# Side-chain substitutions in a minibinder against protoporphyrinogen oxidase

The site on protoporphyrinogen oxidase considered here posed a problem of mixed chemistry. Hydrophobic side chains from a helix, strands and loops lay among charged and polar groups, and a binder had to cover the former without leaving the latter cut off from water or hydrogen-bond partners. All structures and binding effects described below were predicted computationally, and none was measured.

Target sequence, possibly a single domain of the protein: MLKKGAAYMINFKQENLNQLLKVMLISANKSYDAIKDYECTGEAVIFRVDFEYIDVSLMIVDMLGRSAARFNILPFAKPDTNEIDYIQFQVYSINEGNFKEVMDTM

Starting minibinder, 93 residues: NEYKKFQEAFDKVKDYSPSVLAFIAHVEFVFYLGLRKKDPKLAKKILKSAISYLEEALDLIENDPNVDVDKLPPEYSEEVVSNDYEIYKKYYQ

Predicted complex (target, then binder):
Amino acid sequence: MLKKGAAYMINFKQENLNQLLKVMLISANKSYDAIKDYECTGEAVIFRVDFEYIDVSLMIVDMLGRSAARFNILPFAKPDTNEIDYIQFQVYSINEGNFKEVMDTM
Amino acid sequence: NEYKKFQEAFDKVKDYSPSVLAFIAHVEFVFYLGLRKKDPKLAKKILKSAISYLEEALDLIENDPNVDVDKLPPEYSEEVVSNDYEIYKKYYQ
């Protein structure tokens, strides 16, 4: 089950980020299945967390920041309202050394 | 009160990076927009809080040697945070 070679370098870089992020998200998400619409785009890993799980979102932001990650966060409102529906995360990289320190102190 | 639940979640996070502070401010601004007509006194307090978080984020970006500005995401660059700070202040007036 080998992928096409044209995407090999992107897949390798994305796969490392994907693995670190999945470990982080399992830790932050604990007993909830709060992570939705998880997607690897070749440039970023993208996912969203419904606003009712804002404590999960805050833990993820804290862990990303402490891991020296490059990421963006976008709150989206419910249609035709100013009430927040979900938080979308877009993660471009994680510093592996900082990540290991974060996970060791958890 | 959904805002109160959000504040309680904030209180559990002890160490804030500029990105966390800017995120909190952005969420508070959305709360402000949703409440500004329904409960203007609370909305103004929330906006003041959002402005204060952006001030702290800018202070860390400018003065904290542990903050690597080259690693800030584009949404939370000094330029973006400064622009949001000025925008939120305009809404406060």
């Amino acid at each position: 089950m080998l992928k096409k070679g044209a995407a090999y370098m992107i897949n390798f870089k994305q796969e490392n980020l994907n693995q670190l992020l999945k470990v982080m998200l399992i830790s932050a998400n604990k007993s909830y299945d709060a992570i939705k619409d998880y997607e690897c785009t070749g440039e970023a890993v993208i996912f969203r967390v419904d606003f009712e799980y804002i404590d999960v979102s805050l833990m993820i932001v804290d862990m990303l920041g402490r891991s020296a990650a490059r990421f963006n966060i976008l709150p989206f409102a419910k249609p035709d309202t100013n009430e927040i529906d979900y938080i979308q995360f877009q993660v471009y990289s994680i510093n592996e050394g900082n990540f290991k320190e974060v996970m060791d102190t958890m | 009160n959904e805002y109160k639940k959000f504040q309680e979640a904030f209180d559990k996070v002890k160490d804030y990076s500029p990105s966390v502070l800017a995120f909190i401010a952005h969420v508070e601004f959305v709360f402000y927009l949703g409440l500004r007509k329904k409960d203007p006194k609370l909305a103004k307090k929330i906006l003041k809080s959002a402005i204060s978080y952006l001030e702290e984020a800018l202070d860390l970006i400018e003065n904290d040697p542990n903050v690597d500005v080259d690693k800030l995401p584009p949404e939370y660059s000094e330029e973006v945070v400064s622009n949001d700070y000025e925008i939120y202040k305009k809404y406060y007036q």

The binder initially met the target through helix 1, helix 2 and a later loop. A script chose the substitutions, and each design was compared with its parent sequence, the best design up to that point.

## 1. Y76I

Binder loop residue Y76, which lay against target I73, became isoleucine. The design ranked about level with the parent sequence, which was kept. Binder I76 made no consistent target contact, and binder V27 lost target I84. The tyrosine ring apparently contributed little in this background.

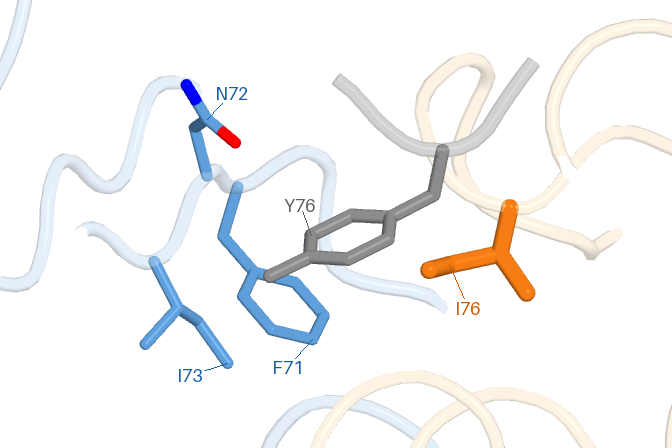
Binder Y76I beside target F71, N72 and I73, with the old side chain in gray, the new one in orange and target residues in blue. Dashes in these pictures mark polar contacts in a single prediction; the text goes by what most predictions agree on, which may be fewer bonds.

## 2. E75F

Phenylalanine replaced binder E75, a loop residue resting on target strand residue N72. The modelled interface deteriorated, and the substitution was dropped. The binder could not be placed reliably, so no new contacts could be read. A rigid aromatic ring may have fitted poorly against the strand.

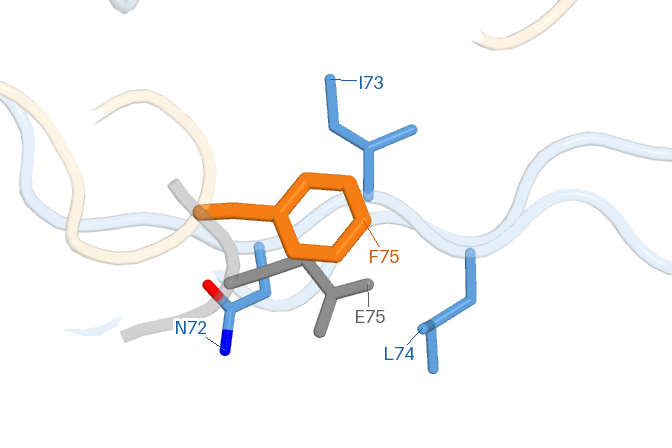
Binder E75F with target N72, I73 and L74.

## 3. V27I

In binder helix 2, V27 touched target F51 and I84 and was changed to isoleucine. This design ranked higher and became the parent sequence. Binder I27 kept those contacts and also reached target P75, while binder F23 gained target S57. The added methylene group probably filled hydrophobic space that valine had left open.

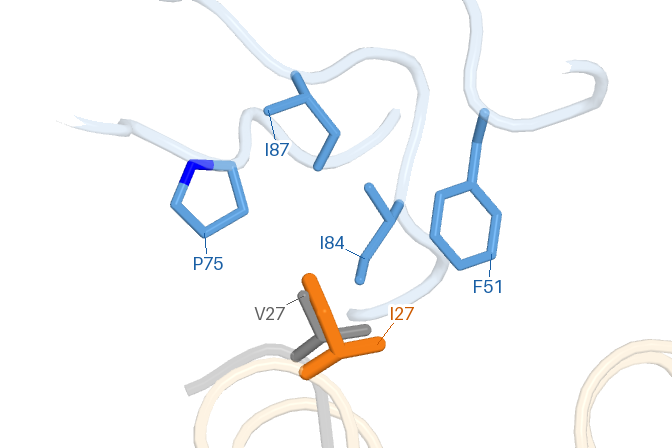
Binder V27I among target F51, P75, I84 and I87.

## 4. E75R

Binder E75, which now touched target F71 and N72 and hydrogen-bonded to the F71 backbone, became arginine. The design ranked far lower and was discarded. It yielded no trustworthy binding geometry, although a long, positively charged side chain plausibly suited this partly hydrophobic strand poorly.

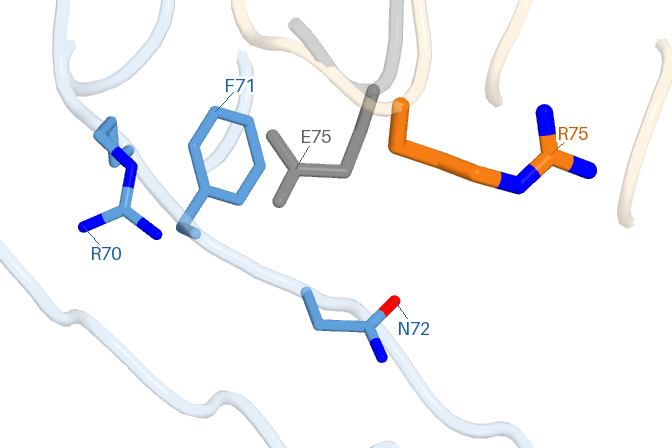
Binder E75R, superimposed on the parent pose, near target R70, F71 and N72.

## 5. F31I/K71S

These substitutions altered binder F31, which sat in helix 2 against target F51, and binder loop residue K71, which only grazed target G65, A68 and N98. The pair ranked lower and was not kept.

Neither new side chain held a steady contact, and the binder shifted. Its E2 reached target F51, its L33 reached target N82, and its Y76 hydrogen-bonded to the target I73 backbone. However, binder S17 and V20 lost target D62, and binder F23 lost target I54. Removing the aromatic contact with F51 may have mattered, but the substitutions were not tested separately.

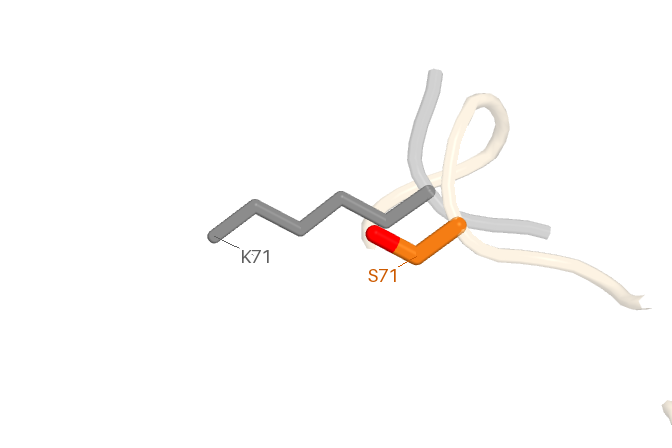
Binder K71S, with the parent superimposed on the new pose and no target residue near enough to draw.

## 6. E75I

Isoleucine was placed at binder position 75, where glutamate had touched target F71 and N72 and hydrogen-bonded to the F71 backbone. The modelled interface improved greatly, and E75I joined V27I in the parent sequence.

Binder I75 gave up the hydrogen bond but lay along target F71, N72 and I73, while binder F23 lost target I87. Because phenylalanine and arginine had both fared worse than glutamate, the strand seemed to favor a compact, branched hydrophobic group rather than bulk alone.

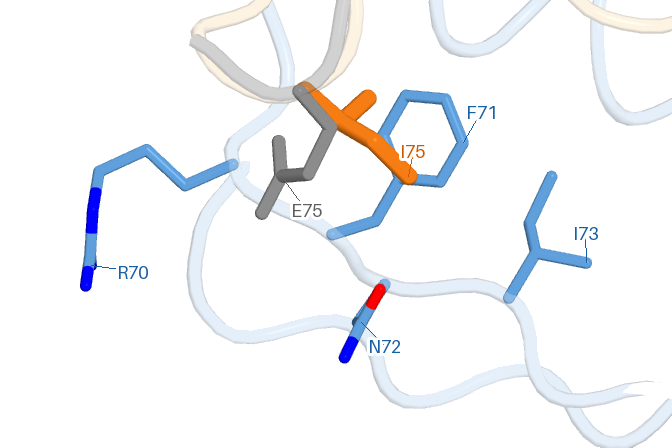
Binder E75I alongside target R70, F71, N72 and I73.

## 7. I27V

Binder I27, now resting on target F51, was returned to valine. The reversion ranked far lower, so isoleucine stayed. Valine still touched F51, and binder F23 and H26 even gained target I87 and P75, respectively. The contacts did not explain the drop, though looser packing around the smaller residue would agree with design 3.

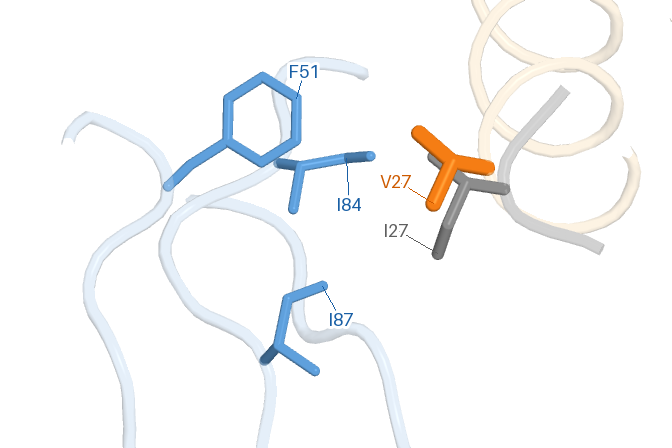
Binder I27V near target F51, I84 and I87.

## 8. V30A/I75W

Alanine replaced binder V30, which met target I84 from helix 2, and tryptophan replaced binder I75, which covered target F71, N72 and I73. The modelled interface deteriorated sharply, and neither change was retained. No dependable pose emerged. Alanine may have left a gap and tryptophan may have crowded the strand, with either or both responsible.

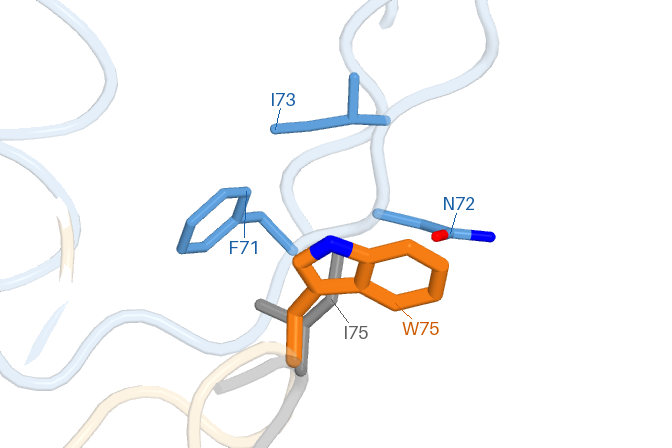
Binder I75W, superimposed on the parent pose, with target F71, N72 and I73.

## 9. F6D/K71R

Binder F6, set against target F51 and I54 from helix 1, became aspartate, while binder K71, then touching and hydrogen-bonding to target N98, became arginine. Ranking far lower, the design was set aside. Its placement on the target was uncertain. A carboxylate facing hydrophobic residues was the more obvious liability, but a contribution from arginine could not be excluded.

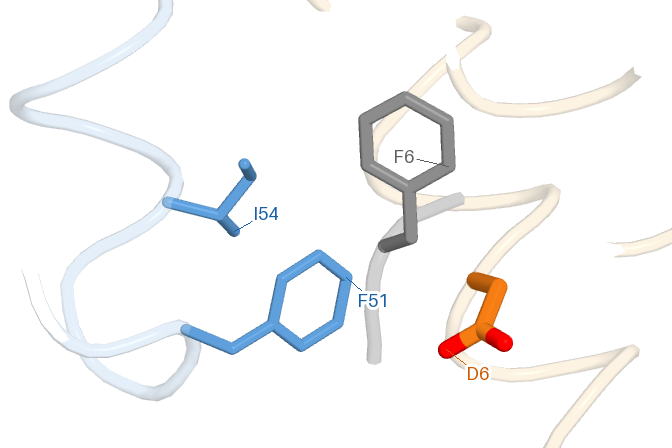
Binder F6D, superimposed on the parent pose, beside target F51 and I54.

## 10. K5Y

Tyrosine replaced binder K5, a helix 1 residue with no consistent target contact. The design ranked far lower, leaving the parent sequence unchanged. The new ring only brushed target N72, which did not account for so large a loss.

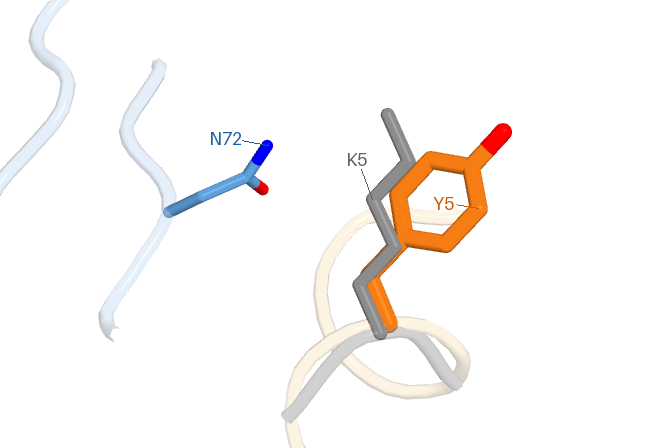
Binder K5Y near target N72, with the parent superimposed on the new pose.

## 11. F23L

Binder F23 in helix 2 spanned target helix residues I54, S57, L58 and V61 and strand residue I73. When it became leucine, the modelled interface deteriorated severely, and phenylalanine was retained. The complex could not be modelled with confidence. Leucine, although hydrophobic, probably lacked the breadth to bridge helix and strand.

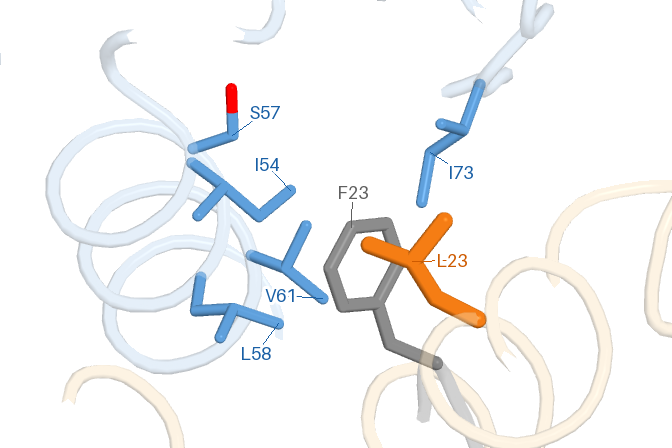
Binder F23L with target I54, S57, L58, V61 and I73.

## 12. I24E

The neighboring binder residue, I24, leaned on target L58 and was changed to glutamate. This design ranked far lower and was dropped. Binder E24 found no steady partner, although binder V13 gained contact with L58. The likely cost was exchanging hydrophobic packing for a charge that leucine could not stabilize.

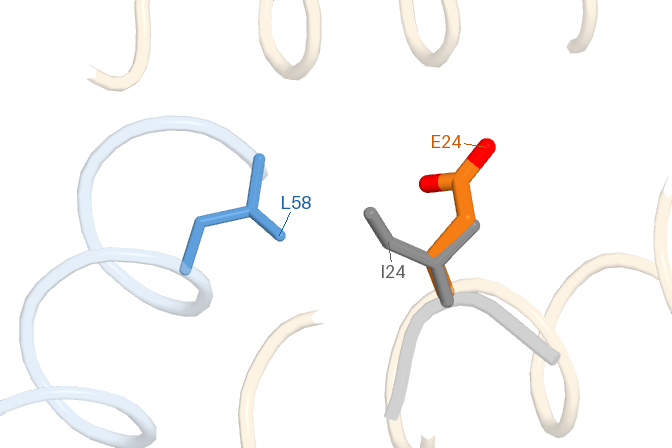
Binder I24E beside target L58.

## 13. E2Q/V20T

Glutamine replaced binder E2 in helix 1, which touched target F51 and lay near the like-charged target E83. Threonine replaced binder V20 in helix 2, which rested on target D62. The modelled interface improved, and both substitutions entered the parent sequence.

Binder Q2 contacted target F51, E83 and I84 and hydrogen-bonded to the I84 backbone, while binder T20 hydrogen-bonded to D62. Elsewhere, binder F6 gained target L58, the binder D15 backbone hydrogen-bonded to target R66, and binder F23 lost target I54. Relieving charge repulsion and giving D62 a hydroxyl partner were both plausible benefits, but their shares were unresolved.

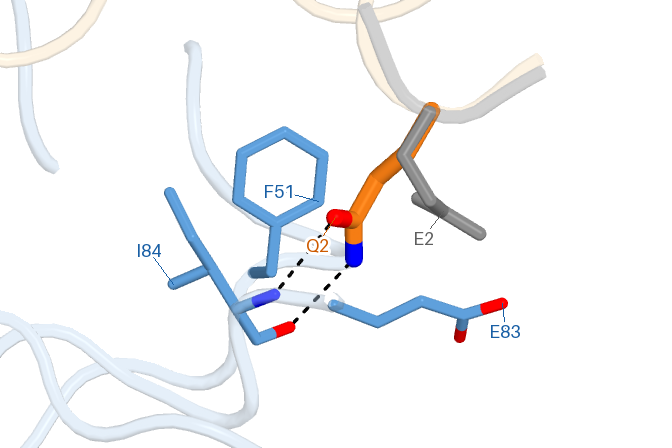
Binder E2Q with target F51, E83 and I84.

## 14. A9F/K71N

Binder A9, facing target D55 from helix 1, became phenylalanine, and binder K71, now against target A68, became asparagine. The combination ranked far lower and was not carried forward.

Binder F9 touched target I54 and D55, and binder N71 kept A68. Binder F23 and I27 regained target I54 and F51, respectively, but binder K5, F6 and D15 lost target E52, L58 and R66. The added ring may have displaced helix 1, though its effect was not isolated.

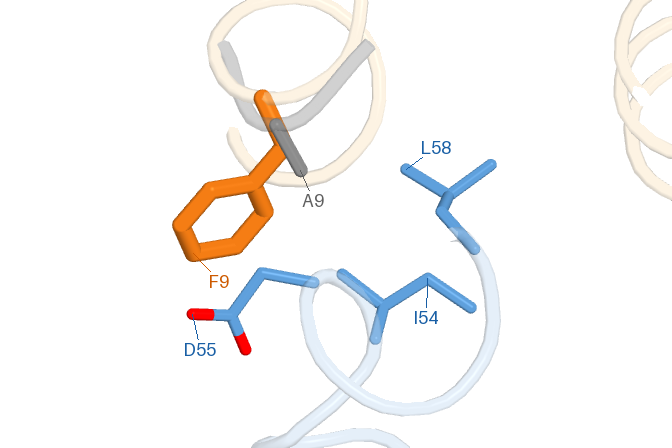
Binder A9F near target I54, D55 and L58.

## 15. I27V

Valine again replaced binder I27, which in this parent sequence only skimmed target I73, P75, I84 and I87. The design ranked lower, and isoleucine remained. Binder V27 just reached target I84, binder V30 gained target P75, and target I73 lost binder H26 while gaining binder Y76. As in designs 3 and 7, isoleucine was preferred, perhaps because its volume supported the surrounding packing even when direct contact was light.

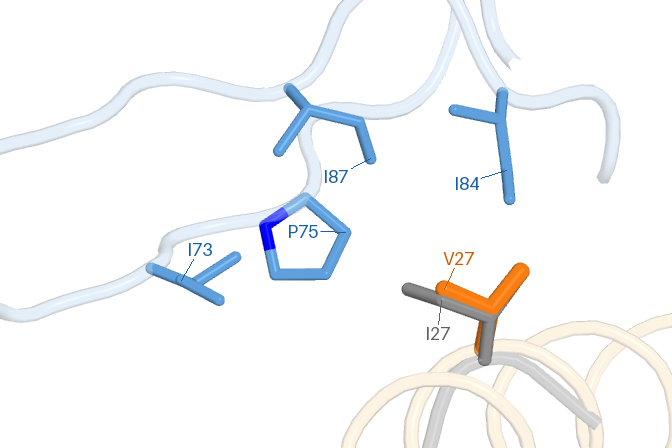
Binder I27V among target I73, P75, I84 and I87.

## 16. F23R/K71F

Arginine replaced binder F23, which covered target S57, L58, V61 and I73, and phenylalanine replaced binder K71, which touched target A68. The modelled interface deteriorated, and the parent sequence stood.

Binder R23 lay against target F71 and I73 and hydrogen-bonded to the former's backbone, while the new phenylalanine had no steady partner. Binder A9, V13 and I27 gained contacts, but the hydrogen bonds to target D62 and R66 disappeared. Arginine's contact with the strand may have only partly offset its loss of the helix, although K71F could also have contributed.

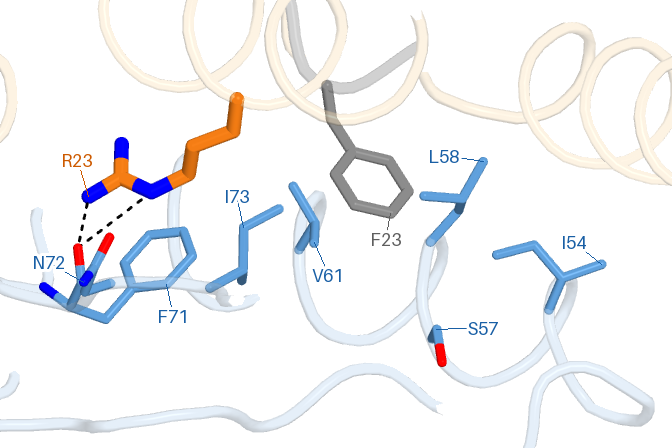
Binder F23R with target I54, S57, L58, V61, F71, N72 and I73.

## 17. D15V/F23V

Valine replaced both binder loop residue D15, whose backbone hydrogen-bonded to target R66, and binder F23, which contacted target S57, L58, V61 and I73. The design ranked far lower and was discarded.

Binder V15 touched R66 without the hydrogen bond, and binder V23 kept only V61 and I73. Binder A9 and V13 gained target I54 and L58, respectively, but binder F10 and I24 lost L58, and binder S17 lost its bond to target D62. Reduced coverage at position 23 was a likely cause, consistent with design 11, though D15V was never tested alone.

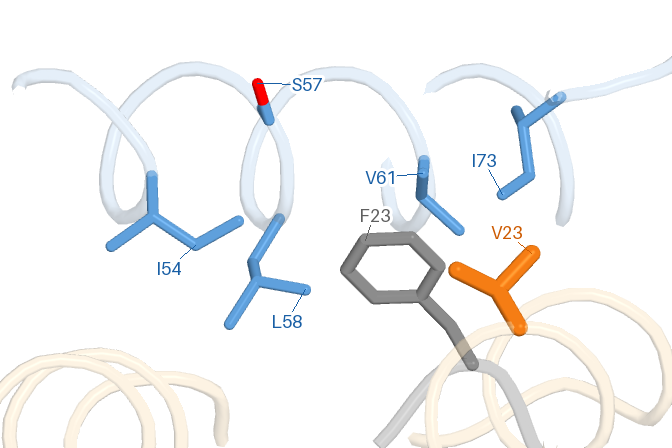
Binder F23V with target I54, S57, L58, V61 and I73.

## The final design and what the predictions favored

Design 13 was the best overall. It carried E2Q/V20T/V27I/E75I, ranked far higher than the starting binder and had a confidently predicted interface.

Final sequence: NQYKKFQEAFDKVKDYSPSTLAFIAHIEFVFYLGLRKKDPKLAKKILKSAISYLEEALDLIENDPNVDVDKLPPIYSEEVVSNDYEIYKKYYQ

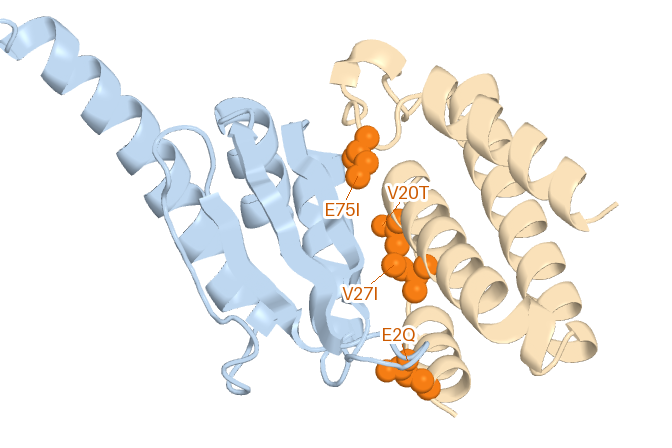
The whole final complex, with the target in pale blue, the binder in pale orange and side chains that differ from the start as orange spheres.

The predictions favored a hydrophobic center with closely matched shapes. Binder position 23 did best with a broad aromatic ring joining the target helix to strand residue I73, and position 24 with a hydrophobic side chain on target L58. Isoleucine consistently outranked valine at binder position 27. It was also the best residue tried at binder position 75, along target F71, N72 and I73. Binder F6, V30 and F31 extended the hydrophobic surface over target F51, I54, L58 and I84, although they were changed only in paired substitutions.

Around this center, the models favored neutral hydrogen-bonding groups near target carboxylates: binder Q2 beside E83 and binder T20 at D62, which were introduced together. Binder S17 also bonded to D62, and the binder backbone at D15 and G34 bonded to target R66 and N82, respectively.

The predictions argued against smaller residues at binder positions 23 and 27, a negative charge at 24, aromatic residues or arginine at 75, and tyrosine at 5. More tentatively, because the evidence came from paired changes, they disfavored a negative charge at position 6 and a bulky ring at position 9.